# Substitutions in an antibody Fv against a Crocinitomicaceae transcriptional repressor

The binder covered a largely helical surface of a transcriptional repressor from Crocinitomicaceae, where lysines and arginines surrounded a hydrophobic patch bordered by strands and loops.

Target sequence, possibly one domain of the protein: MENLLTKKNIRVTDFRTSVLEIFLKYKNAISITVIEENLEKYDRITLYRTIKTFLKKGLIHEINVAGESTKLALCGQECMPDNHQHNHLHFHCNQCLNVYCLPIPDPHKVELKNFKIDEYEIIASGTCNNCLNQTNLSS

Starting Fv: VH: EVKLEESGGGLVQPGGSMKLSCVASGFTSEFYGFNWVRQSPEKGLEWVAEIDIFSDPTVTYYAESVKGRFTISSDKSKRSVYLQMNNLRAEDTGIYFCSLGIERTEYWGQGTLVTVSS VL: QAVVTQESALTTSPGETVTLTCRSSTGGGSTVDDANWVQEKPDHLFTGLIGGESNRMPGVPARFSGSLIGDKAALTITGAQTDDEAIYFCALEIGDSWVFGGGTKLTVL

This is the structural model for those sequences.
């Protein structure tokens, strides 16, 4: 817990740890509303400054979903450590509407003549594992 | 590209009121904060107020020197932020900048001059 | 009430490395959590340079770098250019507040 904050040069506080625990509780990207629902008593100013700190230090990132509130996900928790470079894949479940930040299992580089690519964003949609399991259970 | 444009400055007497406006475009983050920062020869740069316009209810922050006298507000539909300044004092004289970003200091407008003088 | 201190002026020459410093007067008791650097050019033209201690803003040349160690932030310009002549402000995050320094006038001769 504290290692994640310290690795990103974020000074550890009880409140910052509580917010991080909420991100670790969910496997999907979450909105700030979900974070608020998981906090008992909190100062809204402190919460928004915590989210900004997590964003600017690279602990979390934003995922924009058309027609919905911005979602937030931990950086690097969705990537396996290996000797390959990985870009983000954002998987949108059509059933539960959850968004997952997943590592790309076999990334392919796109090379463009006379263009420098600094990053890829890959968006996939379909049915997530949880929704597939629930569909099987209803049979 | 992010663009910021301030307006509403001018000459006002001590004890008077003034409302500043900032119109912003080109930003994409829900968590960008809109800020008012002022510059004077005596005090240099001084943060004044911040608003997070995408929170509900909105989250506002004030420097101690302006609490109770200044109110920051927004109109999301116009992508506008306002600074209502009441009970103005000579020390409030300065150039007021709208700035924007997660870092507060990423993007700046050109400023609007406020002069509080008899 | 925190005070943030910068050198009032520095002079360098083209091609030289110069370091601007920025420190909180409240010492190590109040934590400095972050540091930003802003450039002011004539007619009050402000441009963000560094945020998150060391992250360059988009479009900022690689010769600009930032650091924060304890309560001391530094902006280093490696290979200064005549166009770098400006006033440089730091802003430190101390507790829940952001405090600007007085600015450093950099002259490049």

All structures and binding effects were computed, and none was measured experimentally. Numbering is sequential along each chain. Each candidate was built from and compared with the reference, the best design up to that point.

## Heavy-chain Glu103Gly / light-chain Asp33Glu

The predicted effect of heavy-chain Glu103Gly / light-chain Asp33Glu was favorable for binding, and this candidate became the reference. Glycine gave up most of the heavy-chain glutamate's packing against target Lys56, while the longer light-chain acid kept the salt bridge to target Arg11. These contacts did not explain the gain.

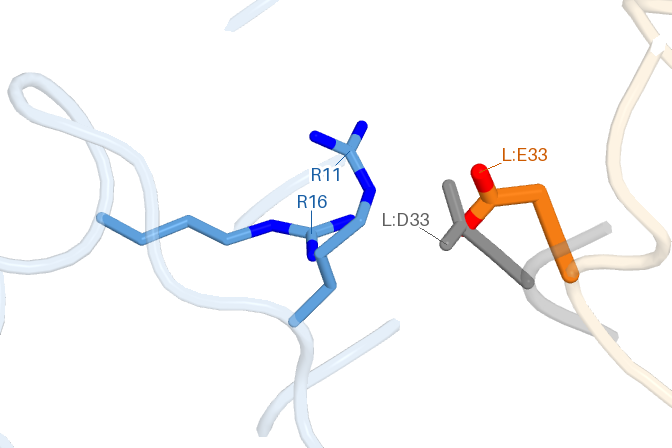
Light-chain Asp33Glu beside target Arg11 and Arg16, with the old side chain gray, the new one orange and target residues blue. In every panel, a dashed line is a polar contact in that particular model; a bond that most other predictions lack is treated as absent in the text.

## Light-chain Thr31Pro/Gly95Ser

With light-chain Thr31Pro/Gly95Ser introduced, predicted affinity held steady, and the reference stayed. Proline grazed target Arg11, where threonine had made no lasting contact, and serine lost glycine's faint touch on target Arg49. Heavy-chain Glu30 also lost a hydrogen bond to target Thr70. Both substituted positions appeared peripheral.

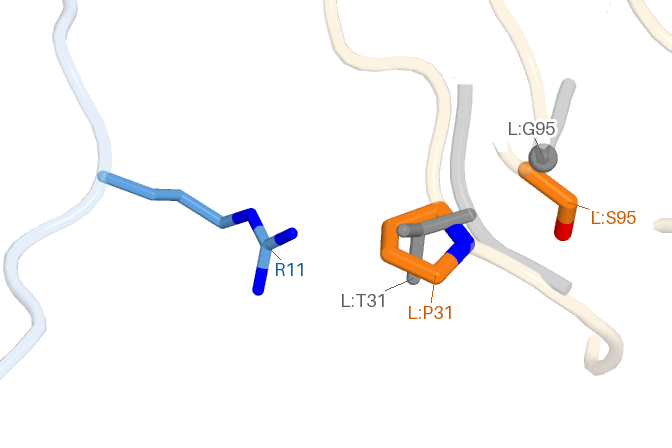
Light-chain Thr31Pro/Gly95Ser, with target Arg11.

## Heavy-chain Phe54Met / light-chain Asp34Glu

The heavy-chain Phe54Met / light-chain Asp34Glu change seemed to hurt predicted binding and was dropped. The phenylalanine had brushed target Tyr48, and the aspartate had packed and formed a salt bridge with target Lys56. Although the charge was conserved, the candidate could not be placed reliably, leaving the cause unclear.

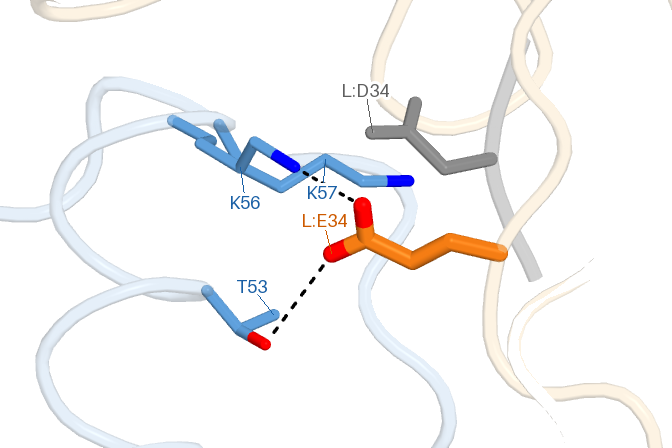
Light-chain Asp34Glu near target Thr53, Lys56 and Lys57.

## Light-chain Glu53Arg/Asp96Gly

Our model suggested that light-chain Glu53Arg/Asp96Gly hindered recognition, so the reference was retained. The two acids had formed salt bridges with target Lys57 and Arg49, respectively. No dependable binding geometry emerged, plausibly because removing both and adding a positive charge suited this basic surface poorly.

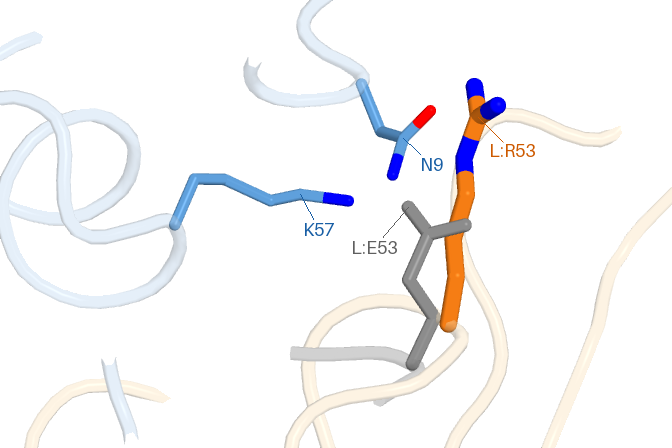
Light-chain Glu53Arg beside target Asn9 and Lys57.

## Heavy-chain Phe31Ile / light-chain Asp34Ser

Heavy-chain Phe31Ile / light-chain Asp34Ser was predicted to be strongly unfavorable and was discarded. The CDR-H1 phenylalanine had nestled among target Tyr48, Ile51, Leu55, Glu62 and Leu72, a space that the smaller, branched isoleucine might fill poorly. Serine also removed the charge facing target Lys56. The candidate's placement was uncertain.

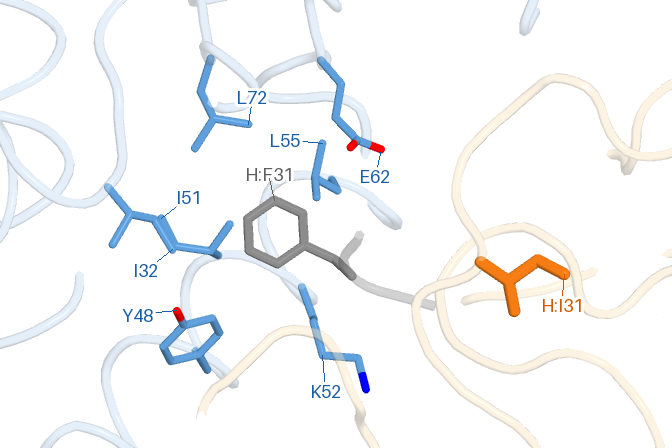
Heavy-chain Phe31Ile laid onto the reference pose, among target Tyr48, Ile51, Leu55 and Leu72.

## Heavy-chain Arg104Ala / light-chain Asp34Ser

With heavy-chain Arg104Ala / light-chain Asp34Ser introduced, predicted affinity rose, giving a new reference. The CDR-H3 arginine had sat near target Arg49, and alanine probably relieved that repulsion. Serine traded the salt bridge to target Lys56 for faint contact with it and its neighbor Lys57. Light-chain Glu33 gained a backbone hydrogen bond with target Lys57, and light-chain Glu53 gained packing and a hydrogen bond with target Asn9.

Since the serine was tolerated here, heavy-chain Phe31Ile became the likelier cause of the previous loss.

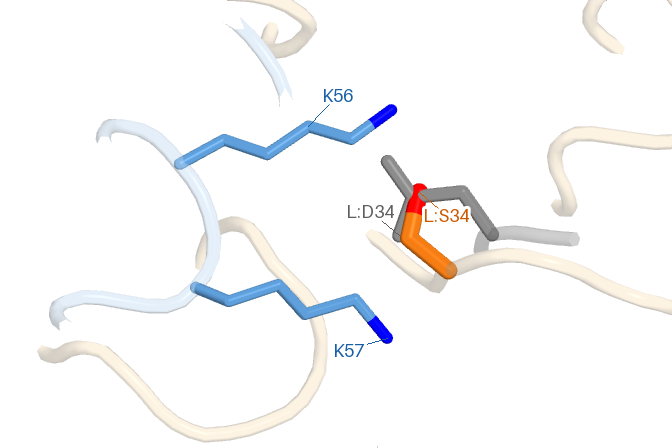
Light-chain Asp34Ser beside target Lys56 and Lys57.

## Heavy-chain Phe31Gln / light-chain Glu53Trp

The heavy-chain Phe31Gln / light-chain Glu53Trp change seemed to hurt modelled binding badly and was not kept. No reliable complex emerged. Polar glutamine replaced the ring in the hydrophobic patch, which included target Ile32, and tryptophan replaced the acid that engaged target Asn9 and Lys57. Either mismatch could have been responsible.

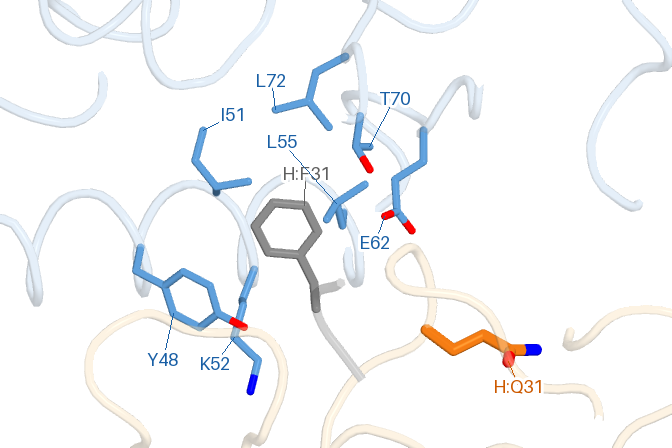
Heavy-chain Phe31Gln laid onto the reference pose, near target Tyr48, Leu55 and Leu72.

## Heavy-chain Phe31Ile / light-chain Asn55Glu

Our model suggested that heavy-chain Phe31Ile / light-chain Asn55Glu greatly hindered recognition, and it was set aside. Besides removing the ring, it replaced a CDR-L2 asparagine that had hydrogen-bonded to the backbone of target Lys56. The added negative charge did not rescue the candidate, whose position was unresolved.

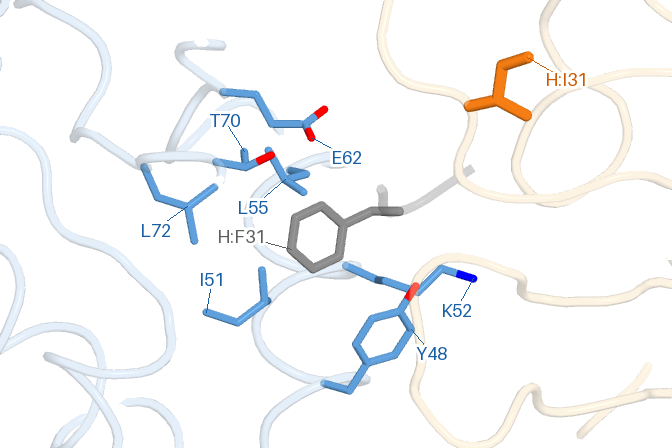
Heavy-chain Phe31Ile overlaid on the reference pose, with target Ile51, Leu55 and Leu72.

## Light-chain Gly52Glu/Glu53Val

The computed effect of light-chain Gly52Glu/Glu53Val was highly unfavorable, leaving the reference unchanged. The glycine had lightly touched target Lys56 and Lys57, and the glutamate had bonded to target Asn9 and Lys57. No trustworthy pose resulted, suggesting that an acid one position earlier could not do the same job.

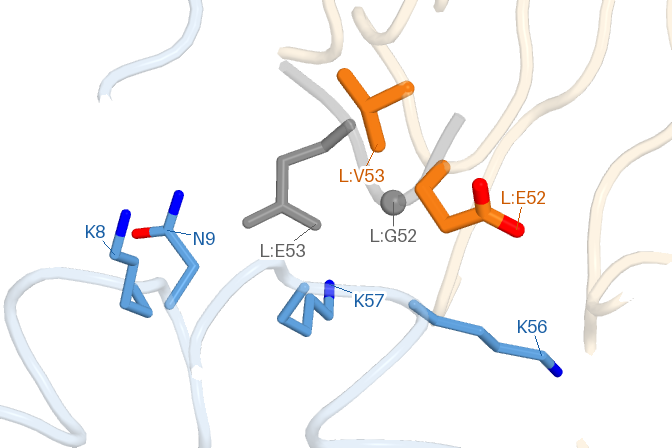
Light-chain Gly52Glu/Glu53Val near target Asn9, Lys56 and Lys57.

## Heavy-chain Asp56Gln / light-chain Gly52Asp

With heavy-chain Asp56Gln / light-chain Gly52Asp introduced, predicted affinity fell, and neither was retained. Glutamine turned a faint contact with target Arg44 into a backbone hydrogen bond. The new aspartate packed against target Lys56 and Lys57, forming a salt bridge with the latter, and further contacts appeared at target Ile45 and Arg49.

However, light-chain Asn55 lost its hydrogen bond, light-chain Glu53 its packing on target Asn9, and heavy-chain Ile102 its packing on target Leu55. The new contacts apparently did not repay the disruption.

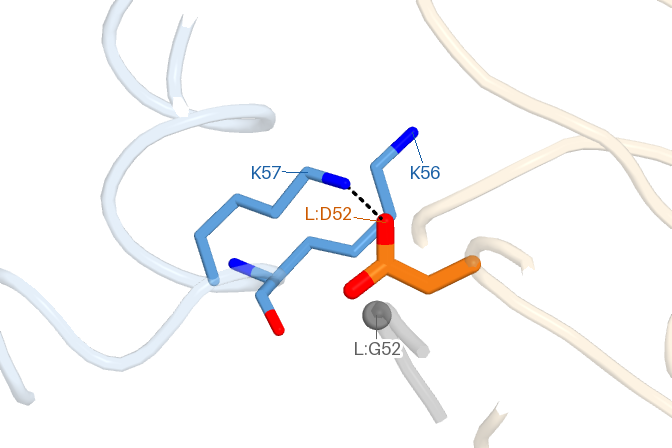
Light-chain Gly52Asp beside target Lys56 and Lys57.

## Light-chain Glu33Tyr/Gly52Trp

The light-chain Glu33Tyr/Gly52Trp change seemed to hurt predicted binding severely and was dropped. Tyrosine could not reproduce the glutamate's salt bridges to target Arg11 and Arg16, and tryptophan may have crowded target Lys56 and Lys57. Without a credible pose, both explanations remained inferences.

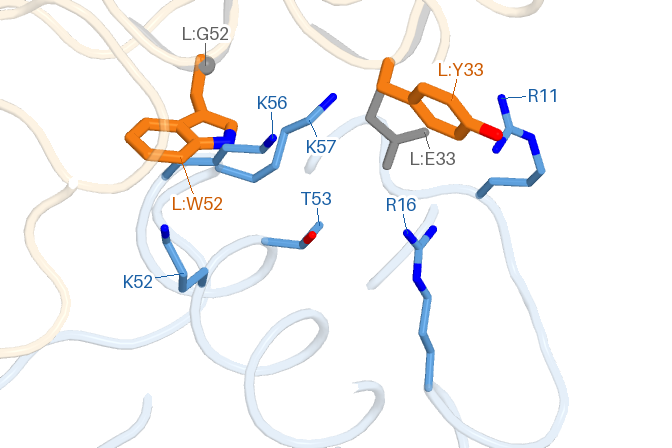
Light-chain Glu33Tyr/Gly52Trp laid onto the reference pose, near target Arg11, Arg16, Lys56 and Lys57.

## Heavy-chain Phe31Ile / light-chain Asn55Ile

Our model suggested that heavy-chain Phe31Ile / light-chain Asn55Ile sharply hindered recognition, so the reference stood. The complex was poorly defined. The asparagine's polar side chain near target Lys56 was gone, but the recurring loss with heavy-chain Phe31Ile pointed toward the missing ring: hydrophobicity alone seemed insufficient in that patch.

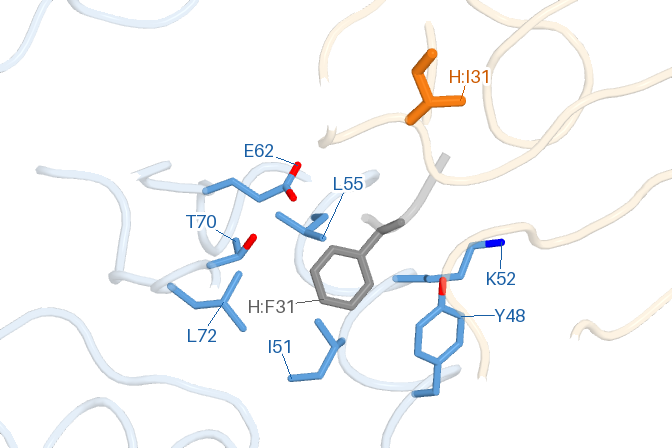
Heavy-chain Phe31Ile superimposed on the reference pose, near target Tyr48, Leu55 and Leu72.

## Light-chain Gly52Ala/Glu53Ser

Light-chain Gly52Ala/Glu53Ser was predicted to be unfavorable for binding and was discarded. Alanine packed against target Lys56, but serine only skimmed target Lys57, giving up the salt bridge and the contacts with target Asn9. The binder shifted, heavy-chain Phe31 left target Tyr48, and light-chain Leu68 lost a backbone hydrogen bond with target Asn9. The glutamate may have helped position this edge of the interface.

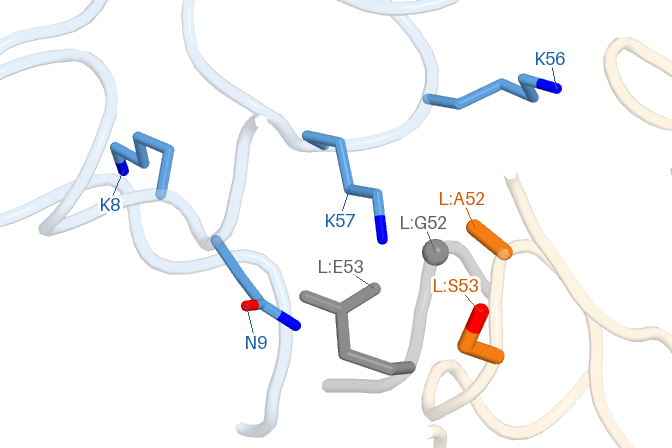
Light-chain Gly52Ala/Glu53Ser with target Asn9, Lys56 and Lys57.

## Heavy-chain Ser29Gly / light-chain Gly52Gln

With heavy-chain Ser29Gly / light-chain Gly52Gln introduced, predicted affinity fell steeply, and the reference stayed. The first substitution removed a serine that had hydrogen-bonded to target Glu62, and the second added bulk beside target Lys56 and Lys57. No pose was convincing. Every replacement of light-chain Gly52 had accompanied a loss, suggesting that glycine best suited this loop, though none was tested alone.

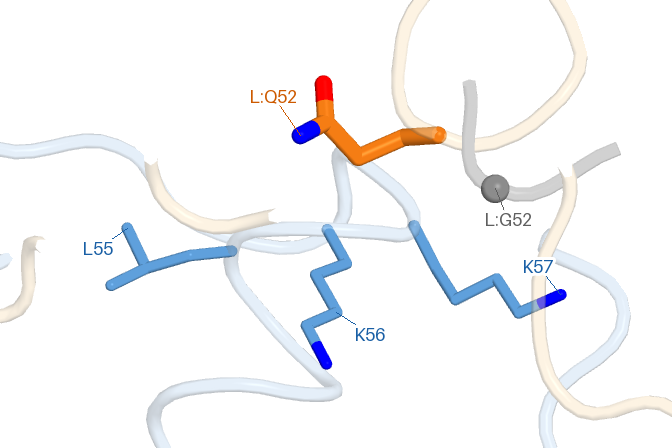
Light-chain Gly52Gln near target Leu55, Lys56 and Lys57.

## Heavy-chain Phe54Ile / light-chain Ser34Leu

The heavy-chain Phe54Ile / light-chain Ser34Leu change seemed to do little to predicted binding and was not carried forward. Isoleucine packed on target Tyr48 and leucine on target Lys56, both firming up marginal contacts. Gains at target Arg44 and Arg49 were perhaps offset by lost backbone hydrogen bonds with target Glu62 and Lys57, and by heavy-chain Phe31 leaving target Tyr48.

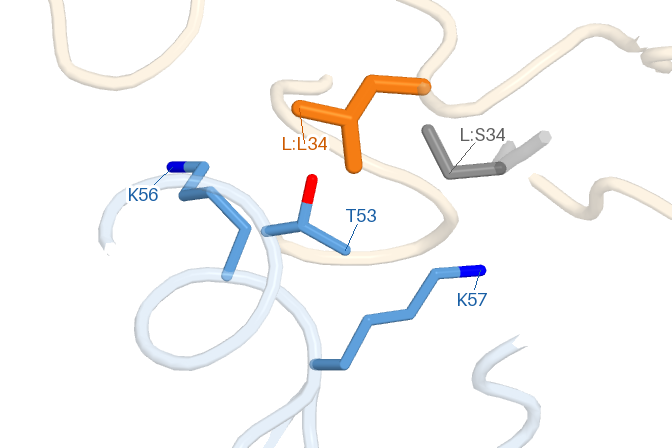
Light-chain Ser34Leu beside target Thr53, Lys56 and Lys57.

## Light-chain Gly51Arg/Glu93Tyr

Our model suggested that light-chain Gly51Arg/Glu93Tyr strongly hindered recognition, and it was dropped. The framework glycine had grazed target Lys56, and the CDR-L3 glutamate had formed a salt bridge with it. The candidate's pose was undetermined, but adding a cation near that lysine while removing an acidic partner probably worked against it.

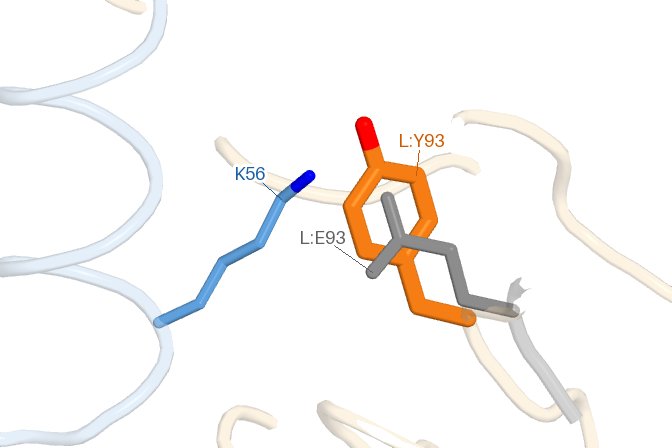
Light-chain Glu93Tyr beside target Lys56.

## Heavy-chain Pro57Val/Thr105Asp

The predicted effect of heavy-chain Pro57Val/Thr105Asp was strongly favorable, making it the reference. Neither old residue had held a lasting contact. Valine packed on target Tyr48, while aspartate stayed out of steady contact, though its charge may have complemented the basic surface.

The binder shifted, and heavy-chain Phe54 settled against target Tyr48 and Lys52. Heavy-chain Phe31 left that tyrosine but gained a backbone hydrogen bond with target Glu62, while heavy-chain Ser29 and Glu30 lost hydrogen bonds to target Glu62 and Thr70, respectively. Removing proline may have let CDR-H2 repack, but neither substitution was isolated.

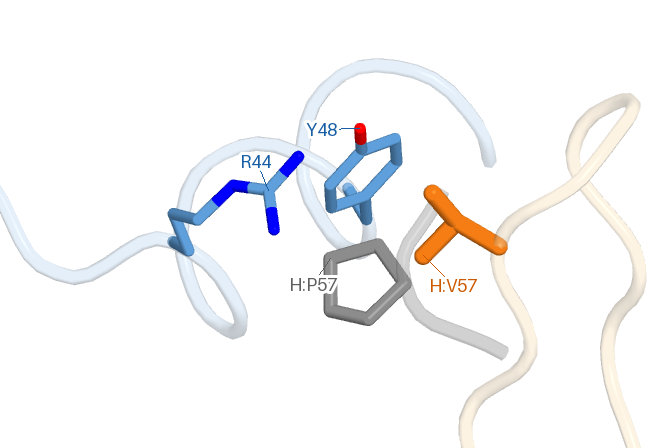
Heavy-chain Pro57Val near target Arg44 and Tyr48, with the old binder laid onto the new pose.

## The resulting Fv and its target

The best design combined heavy-chain Pro57Val/Glu103Gly/Arg104Ala/Thr105Asp with light-chain Asp33Glu/Asp34Ser. It was predicted to bind far better than the starting Fv, with moderate confidence in the modelled interface.

Final Fv: VH: EVKLEESGGGLVQPGGSMKLSCVASGFTSEFYGFNWVRQSPEKGLEWVAEIDIFSDVTVTYYAESVKGRFTISSDKSKRSVYLQMNNLRAEDTGIYFCSLGIGADEYWGQGTLVTVSS VL: QAVVTQESALTTSPGETVTLTCRSSTGGGSTVESANWVQEKPDHLFTGLIGGESNRMPGVPARFSGSLIGDKAALTITGAQTDDEAIYFCALEIGDSWVFGGGTKLTVL

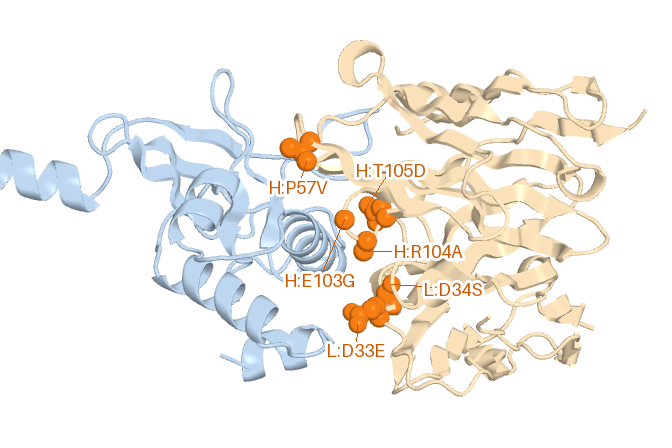
The whole final complex, with the target pale blue, the binder pale orange and side chains that differ from the start as orange spheres.

The predictions favored a hydrophobic center ringed by acids. The aromatic heavy-chain Phe31 rested against target Ile32, Leu55, Thr70 and Leu72, while nonpolar heavy-chain Phe54, Val57 and Val59 covered target Tyr48. Heavy-chain Glu50 and Asp52 paired with target Arg49 and Lys52. Light-chain Glu33 engaged target Arg11 and Arg16, light-chain Glu53 met target Asn9 and Lys57, and light-chain Glu93 bridged target Arg49 and Lys56.

Not every acid was needed, since light-chain position 34 accepted serine or leucine. The predictions argued against replacing heavy-chain Phe31 or light-chain Glu53, enlarging light-chain Gly52, and placing positive charge near target Arg49, Lys56 or Lys57.